Side-chain substitutions in a minibinder against an eL8/eL30/eS12/Gadd45 domain protein

Target, a ribosomal protein eL8/eL30/eS12/Gadd45 domain-containing protein from Eubacteriales: MKKALGLLGLAKRAGRVSSGESACKEAIRFGSSYLILLAKDASANTKKNITDSCSFYDVPYAEIADKETLGGAIGNFYNAVVSVNDEGFAKGILNHIQANIKEGE

Starting binder, 87 residues: SKEEKLAKIKEDMVFFVSFMAEYVKIEGLEDEFPFLKGVSYKKLKKMSFDELKKMVIKIHKGLEDLPDEFYKDLFKEMADDIFKELQ

Predicted complex (target, then binder):
């Protein structure tokens, strides 16, 4: 988790992140999104809206952390959803999310 | 499979070098890591396993000369993970 969140912070500094449901749905629609990150404590409605968009536009997604932690990684107070708008960052972040799950919870 | 493991290690090296290249650009460290100038994810995907391994080793060595801070430690940890996979 630390590596994935650190890389997300770097992606934000590089200008490669959208945050919030509206901006993330726009990024998904326009083909800018390469990975969607959802807070585990995001509302069921938010998760369904975002994952439906991801499925329609074939964008991978993962649930990670909580809203405070996810938002904090990109310099915000909280975020339910974040979009990684760069292929390299997205694949690498997802890889570290998957490795973190494999090594523990 | 062995082929799948080697492909994953190569992919990890590509991600690592790509992230480090962005980091040095943002921090103004390109003079300390000149071999990372103009490096992109697309270019790295086309490099050989051995070329990528050489780049990871150069980065890891160069990280020793940087001041201690979160991203130095993060990148050292990522490089160490790659070296473990190579063993």
């Amino acid at each position: 988790m630390k590596k994935a969140l650190g890389l997300l912070g770097l992606a934000k500094r590089a200008g490669r992140v959208s945050s919030g449901e509206s901006a993330c749905k726009e990024a998904i629609r326009f083909g800018s999104s390469y990975l969607i990150l959802l807070a585990k404590d995001a509302s069921a409605n938010t998760k369904k809206n975002i994952t439906d968009s991801c499925s329609f536009y074939d964008v991978p997604y993962a649930e990670i952390a909580d809203k405070e932690t996810l938002g904090g990684a990109i310099g915000n107070f909280y975020n339910a959803v974040v979009s990684v708008n760069d292929e390299g960052f997205a694949k690498g972040i997802l890889n570290h999310i998957q490795a973190n799950i494999k090594e523990g919870e | 499979s062995k082929e799948e493991k080697l492909a994953k290690i190569k992919e990890d090296m590509v991600f690592f070098v790509s992230f480090m290249a962005e980091y040095v650009k943002i921090e103004g460290l390109e003079d300390e890591f000149p071999f990372l100038k103009g490096v992109s994810y697309k270019k790295l995907k086309k490099m050989s396993f051995d070329e990528l391994k050489k780049m990871v080793i150069k980065i890891h060595k160069g990280l020793e000369d940087l001041p201690d801070e979160f991203y130095k430690d993060l990148f050292k940890e990522m490089a160490d993970d790659i070296f473990k996979e190579l063993q």

The target site is mostly helical. One stretch runs from Lys2 to the loop residue Arg16, the other from Glu87 to His96. Together they offer hydrophobic side chains (Leu7, Leu10, Phe89), glycines that let a partner approach the backbone, and several positive charges. The binder meets them with helices 1 and 4, plus its Tyr41 on helix 2. All structures and binding effects here come from computation, not experiment.

Each mutant is built on the incumbent, the best design so far, and compared with it.

1. Phe15→Gln + Phe70→Thr. Binder Phe15 rests on target Lys91, Gly92 and Asn95, and Phe70 on target Lys2 and Gly6. The pair is predicted to reduce affinity. Gln15 only grazes the same patch and Thr70 makes no lasting contact, so lost hydrophobic coverage is the likely cost. The starting design stays.

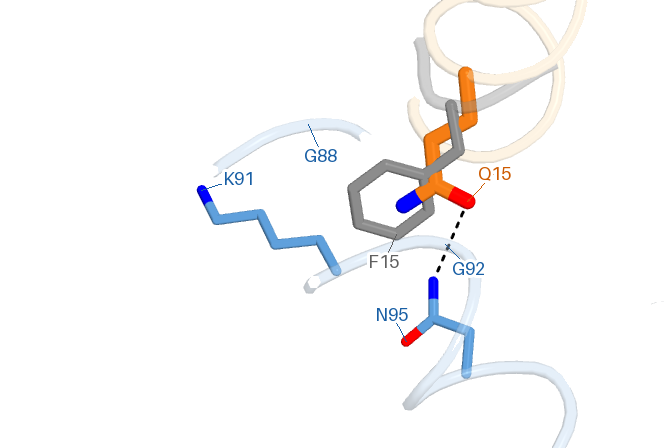
Phe15→Gln near target Gly88, Lys91, Gly92 and Asn95, with the old side chain gray, the new one orange and target residues blue. Throughout, dashed lines are the polar contacts of just the one model drawn; some don't hold up in repeat predictions, and the text doesn't count them.

2. Glu22→Met + Tyr41→Asn. Binder Glu22 forms a salt bridge with target Arg16 and leans on Phe89, while Tyr41 covers target Glu87 and Gly88. Against the incumbent, this mutant loses heavily on predicted affinity. No reliable binding arrangement emerges, so the new contacts are unknown. Giving up a charge pair and a ring together may be too much.

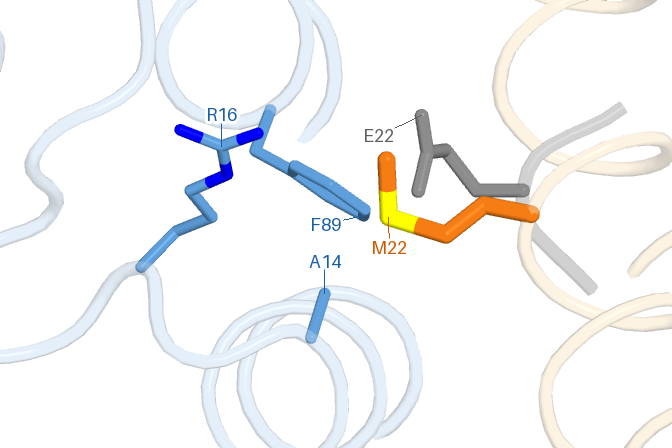
Glu22→Met with target Ala14, Arg16 and Phe89.

3. Asp12→Glu + Tyr41→Phe. Binder Asp12 hydrogen-bonds to target Asn95, and Tyr41 lies over target Glu87 and Gly88. In the model, this mutant plausibly binds worse. Phe41 keeps that packing, but the longer Glu12 no longer holds Asn95, and binder Met78 leaves target Leu7. Either substitution could be responsible.

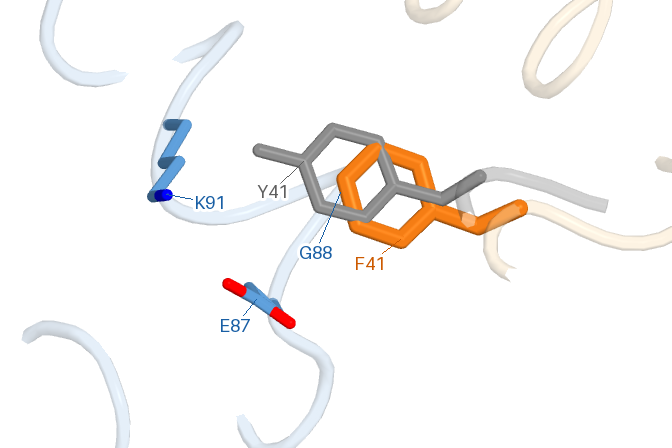
Tyr41→Phe with target Glu87, Gly88 and Lys91.

4. Tyr41→Lys + Glu77→Arg. Besides the Tyr41 ring on target Glu87 and Gly88, this replaces binder Glu77, which pairs with target Lys2 and touches Lys3. The calculation suggests much poorer binding. The binder docks differently, with Lys41 disengaged and Arg77 near the like-charged target Arg16. Extra positive charge probably suits this basic surface badly.

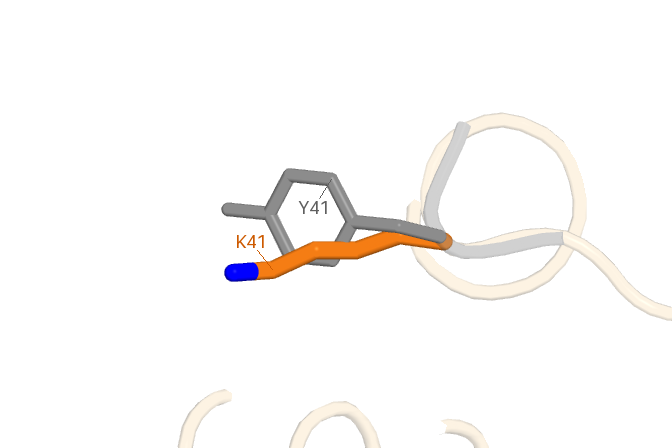
Tyr41→Lys with the two designs superimposed and no target residue close enough to draw.

5. Phe33→Tyr + Tyr41→Phe. Binder Phe33 sits in a loop without stable target contact, whereas Tyr41 touches target Glu87 and Gly88. After these substitutions, predicted affinity is lower. Tyr33 stays off the target, and Phe41 retains Gly88 but not Glu87. Both Phe41 mutants lose, hinting that the hydroxyl matters, though neither isolates it.

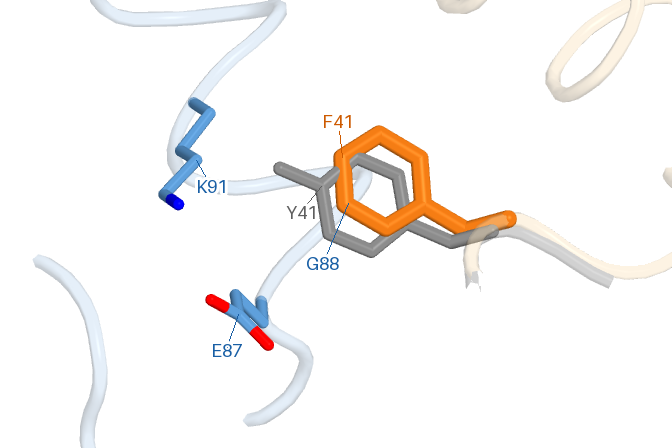
Tyr41→Phe beside target Glu87, Gly88 and Lys91.

6. Phe15→Tyr + Tyr71→His. Binder Phe15 covers target Lys91, Gly92 and Asn95. Binder Tyr71 hydrogen-bonds to the backbone of target Gly6 and Leu10 and packs against Leu10. The pair is predicted to reduce affinity sharply. The binder reorients, with Tyr15 hydrogen-bonding to target Arg13 and His71 to the Gly88 backbone. Histidine may be too short to reproduce the tyrosine's anchoring.

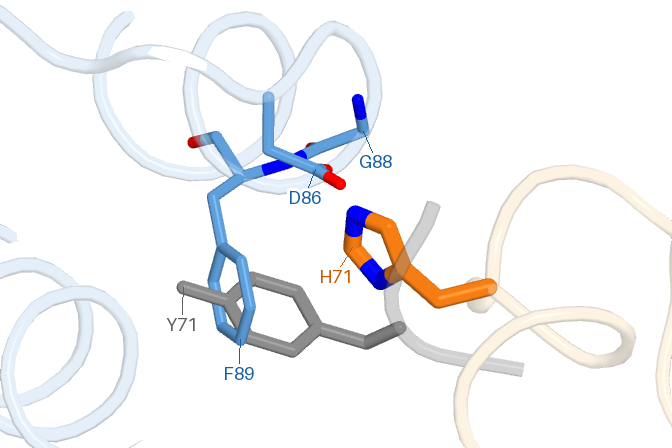
Tyr71→His with the designs superimposed, showing target Asp86, Gly88 and Phe89.

7. Phe19→Met + Ile26→Glu. Binder Phe19 nestles against target Leu7, Phe89 and Gly92, and Ile26 against target Arg13 and Ala14. This mutant loses to the incumbent by a wide margin on computed affinity. Its placement is too uncertain to read contacts from. Glutamate might look like a partner for Arg13, but position 26 may need nonpolar bulk instead, and the ring at 19 is gone too.

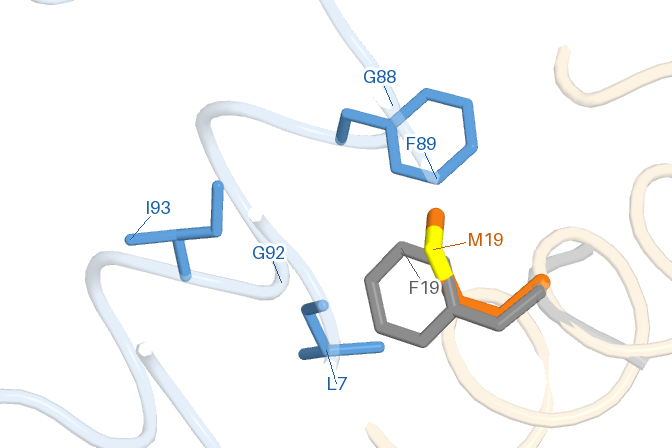
Phe19→Met with target Leu7, Gly88, Phe89, Gly92 and Ile93.

8. Lys8→Arg + Glu22→Gln. Binder Lys8 hydrogen-bonds to target Asn95, and Glu22 pairs with target Arg16 while touching Phe89. With both replaced, the modelled binder plausibly holds the target less well. Arg8 finds no steady partner, and neutral Gln22 keeps Phe89 but cannot form the salt bridge. The lost polar interactions probably account for the drop.

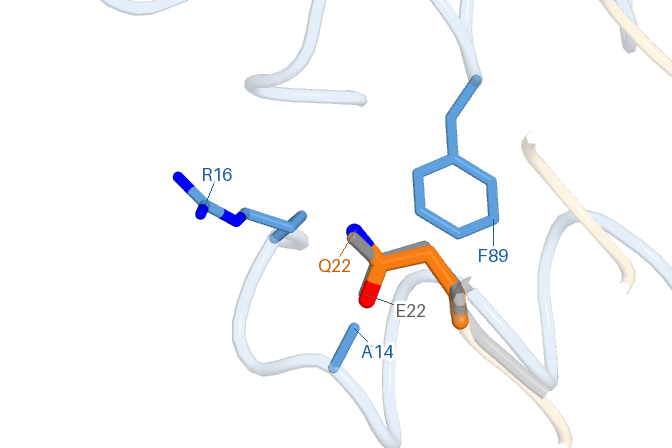
Glu22→Gln with target Ala14, Arg16 and Phe89.

9. Tyr41→His + Tyr71→Asp. Binder Tyr41 sits on target Glu87 and Gly88, while Tyr71 grips target Gly6 and Leu10. The prediction suggests far poorer binding. The model settles on no trustworthy complex. Aspartate lacks tyrosine's reach and would be costly to bury beside a leucine, although His41 may share the blame.

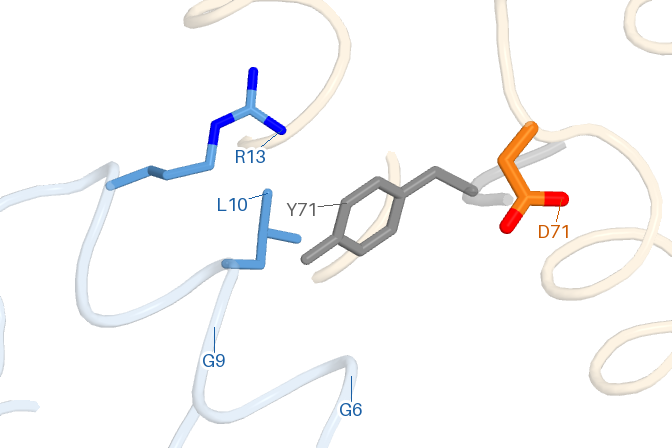
Tyr71→Asp overlaid on the incumbent's complex, with target Gly6, Gly9, Leu10 and Arg13.

10. Tyr41→His + Tyr71→His. The same binder tyrosines change, one on target Glu87 and Gly88, the other on target Gly6 and Leu10. Afterwards, expected affinity is much lower. The binder shifts: His41 has no stable contact, and His71 touches target Gly88 and Phe89, hydrogen-bonding to the Gly88 backbone. Both His71 mutants dock differently, suggesting that Tyr71 helps set the orientation.

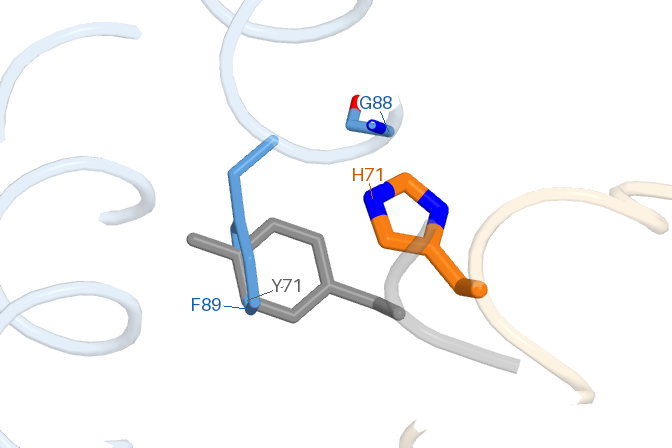
Tyr71→His with the designs superimposed, showing target Gly88 and Phe89.

11. Phe70→Val + Leu74→Phe. Binder Phe70 contacts target Lys2 and Gly6, and Leu74 contacts target Lys3 and Gly6. The combination is predicted to reduce affinity. Phe74 additionally reaches target Leu7, but Val70 merely brushes target Arg13, and binder Tyr41 loses its packing. Moving the ring one turn along the helix apparently fails to compensate, so the starting design is still the incumbent.

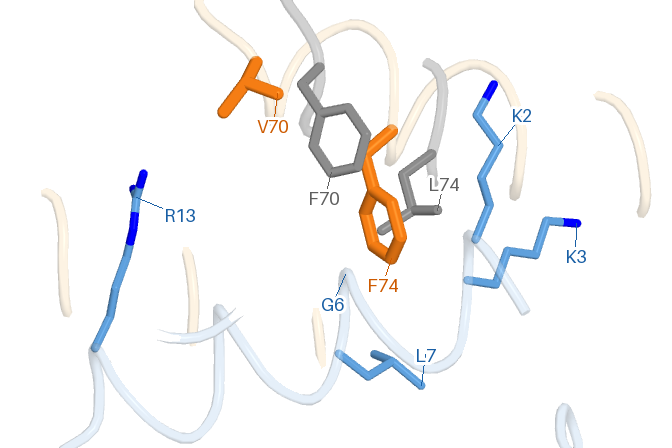
Leu74→Phe and Phe70→Val with target Lys2, Lys3, Gly6, Leu7 and Arg13.

12. Phe15→Leu + Ile26→Leu. Binder Phe15 lies on target Lys91, Gly92 and Asn95, and Ile26 on target Arg13 and Ala14. Against the incumbent, this mutant wins by a large margin on predicted affinity. Leu15 packs against target Gly88 and Lys91, while Leu26 keeps the isoleucine's partners. Binder Phe19 now reaches target Gly88 and Tyr41 hydrogen-bonds to target Lys91, although binder Asp12 releases target Asn95. Leucine is compact, hydrophobic and comfortable in helices, so it may seat helix 1 better. The credit cannot be divided, and both substitutions carry forward.

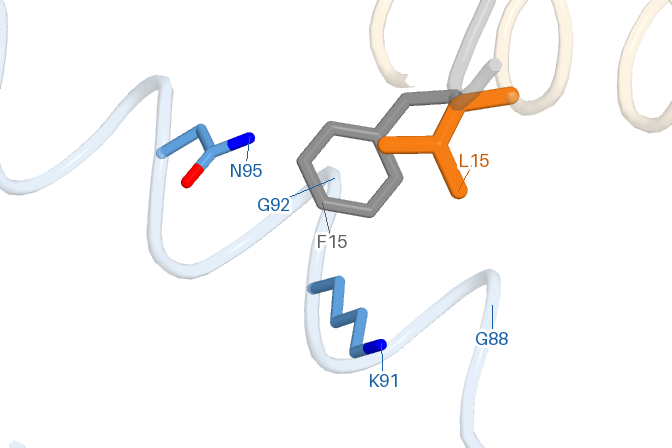
Phe15→Leu with target Gly88, Lys91, Gly92 and Asn95.

13. Phe19→Met + Leu26→Thr. Binder Phe19 touches target Leu7, Gly88, Phe89 and Gly92, and Leu26 touches target Arg13 and Ala14. In the model, this mutant plausibly binds far worse. Met19 keeps those partners except Gly88, while Thr26 only skims target Leu10 and Arg13. Binder Glu77 also loses its salt bridge to target Lys2. Threonine looks too small and polar here, but both mutants with a polar residue at 26 also carry Met19, leaving the cause open.

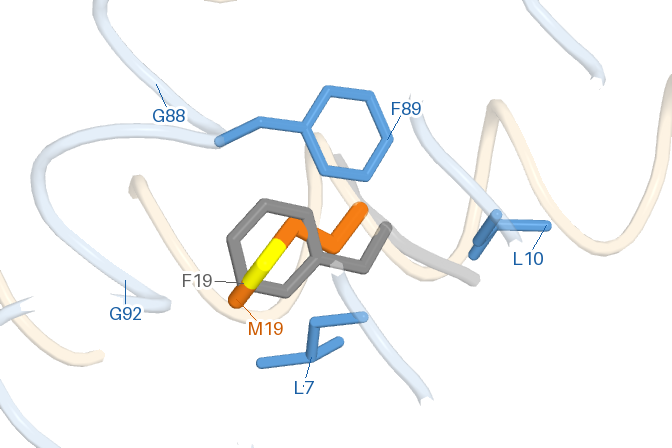
Phe19→Met with target Leu7, Leu10, Gly88, Phe89 and Gly92.

14. Leu15→Pro + Glu22→Arg. Binder Leu15 rests on target Gly88 and Lys91, and in this incumbent Glu22 rests on target Ala14 and Phe89. The calculation suggests much poorer binding. Pro15 hardly engages the target, and binder Tyr41 loses its bond to target Lys91. Arg22 keeps its packing and pairs with target Asp86, but sits near the positive Arg16. Repulsion and a proline-distorted helix could each outweigh the new salt bridge.

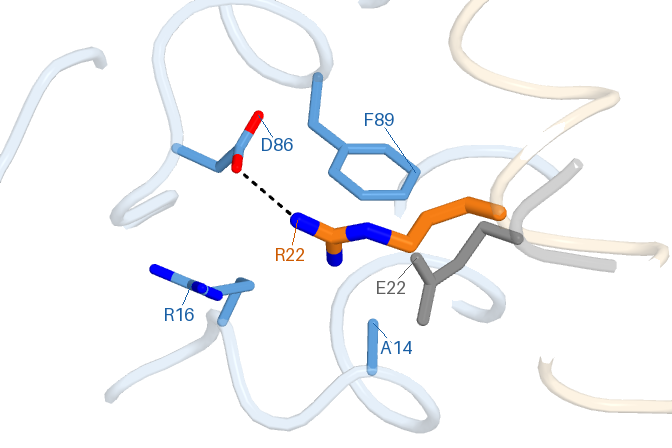
Glu22→Arg with target Ala14, Arg16, Asp86 and Phe89.

15. Phe19→His + Leu44→Ala. Binder Phe19 packs against target Leu7, Gly88, Phe89 and Gly92, while Leu44 on helix 2 has no lasting target contact. After these substitutions, predicted affinity is higher. His19 gives up Gly92, keeps the rest and hydrogen-bonds to the Gly88 backbone. Binder Leu26 and Phe75 now reach target Leu10. A ring that both packs and hydrogen-bonds probably suits this spot, though Ala44, still off the target, could help indirectly. Both join the incumbent.

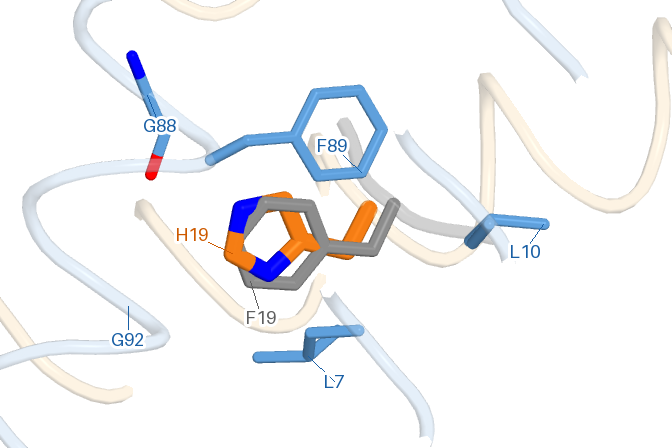
Phe19→His with target Leu7, Leu10, Gly88, Phe89 and Gly92.

16. Phe70→Met + Leu74→Val. Binder Phe70 covers target Lys2 and Gly6, and Leu74 covers target Lys2, Lys3 and Gly6. The pair is predicted to reduce affinity. Met70 loses Lys2, Val74 loses Gly6, and binder Phe75 leaves target Leu10. The slimmer side chains probably cover this helix less completely, and the incumbent stands.

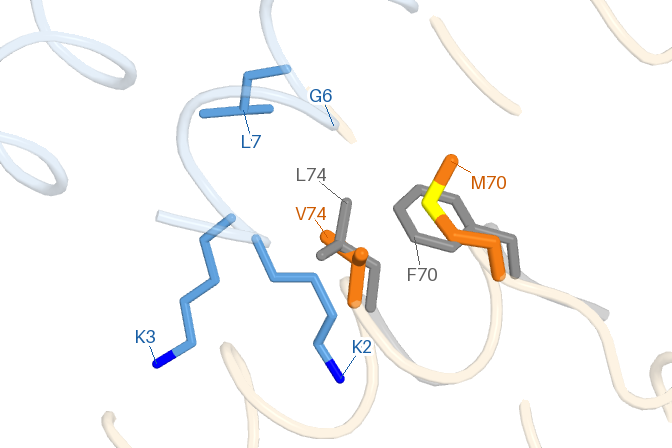
Leu74→Val and Phe70→Met with target Lys2, Lys3, Gly6 and Leu7.

The best design overall carries Phe15→Leu + Phe19→His + Ile26→Leu + Leu44→Ala. It is predicted to bind far better than the start, with a confidently modelled interface.

Final binder: SKEEKLAKIKEDMVLFVSHMAEYVKLEGLEDEFPFLKGVSYKKAKKMSFDELKKMVIKIHKGLEDLPDEFYKDLFKEMADDIFKELQ

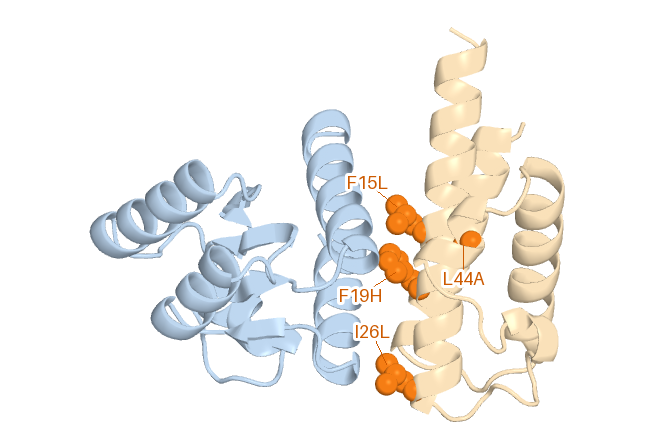
The whole final complex, with the target pale blue, the binder pale orange and the side chains that differ from the start as orange spheres.

Since every mutant pairs two substitutions, preferences at single positions are inferences. On binder helix 1, the predictions favor leucine at 15 against target Gly88, Lys91 and Gly92, histidine at 19 for packing and a bond to the Gly88 backbone, and leucine at 26 against target Leu10, Arg13 and Ala14. They favor keeping binder Tyr41, which hydrogen-bonds to target Lys91, and Tyr71, which bonds to the backbone of target Gly6 and Leu10. Binder Phe70 and Leu74 supply bulk over target Gly6, while Tyr23, Phe75 and Met78 add packing on the target's leucines.

Around that core, the modelled interface uses acids: binder Glu22, Glu27, Glu77 and Asp81 pair with target Arg16, Arg13, Lys2 and Lys3, respectively, though Glu27 and Asp81 are never varied. The predictions argue against removing or reversing the charge at binder positions 22 and 77, replacing Tyr41 or Tyr71, shrinking Phe70, putting polar residues at 15 or 26, and placing proline in helix 1.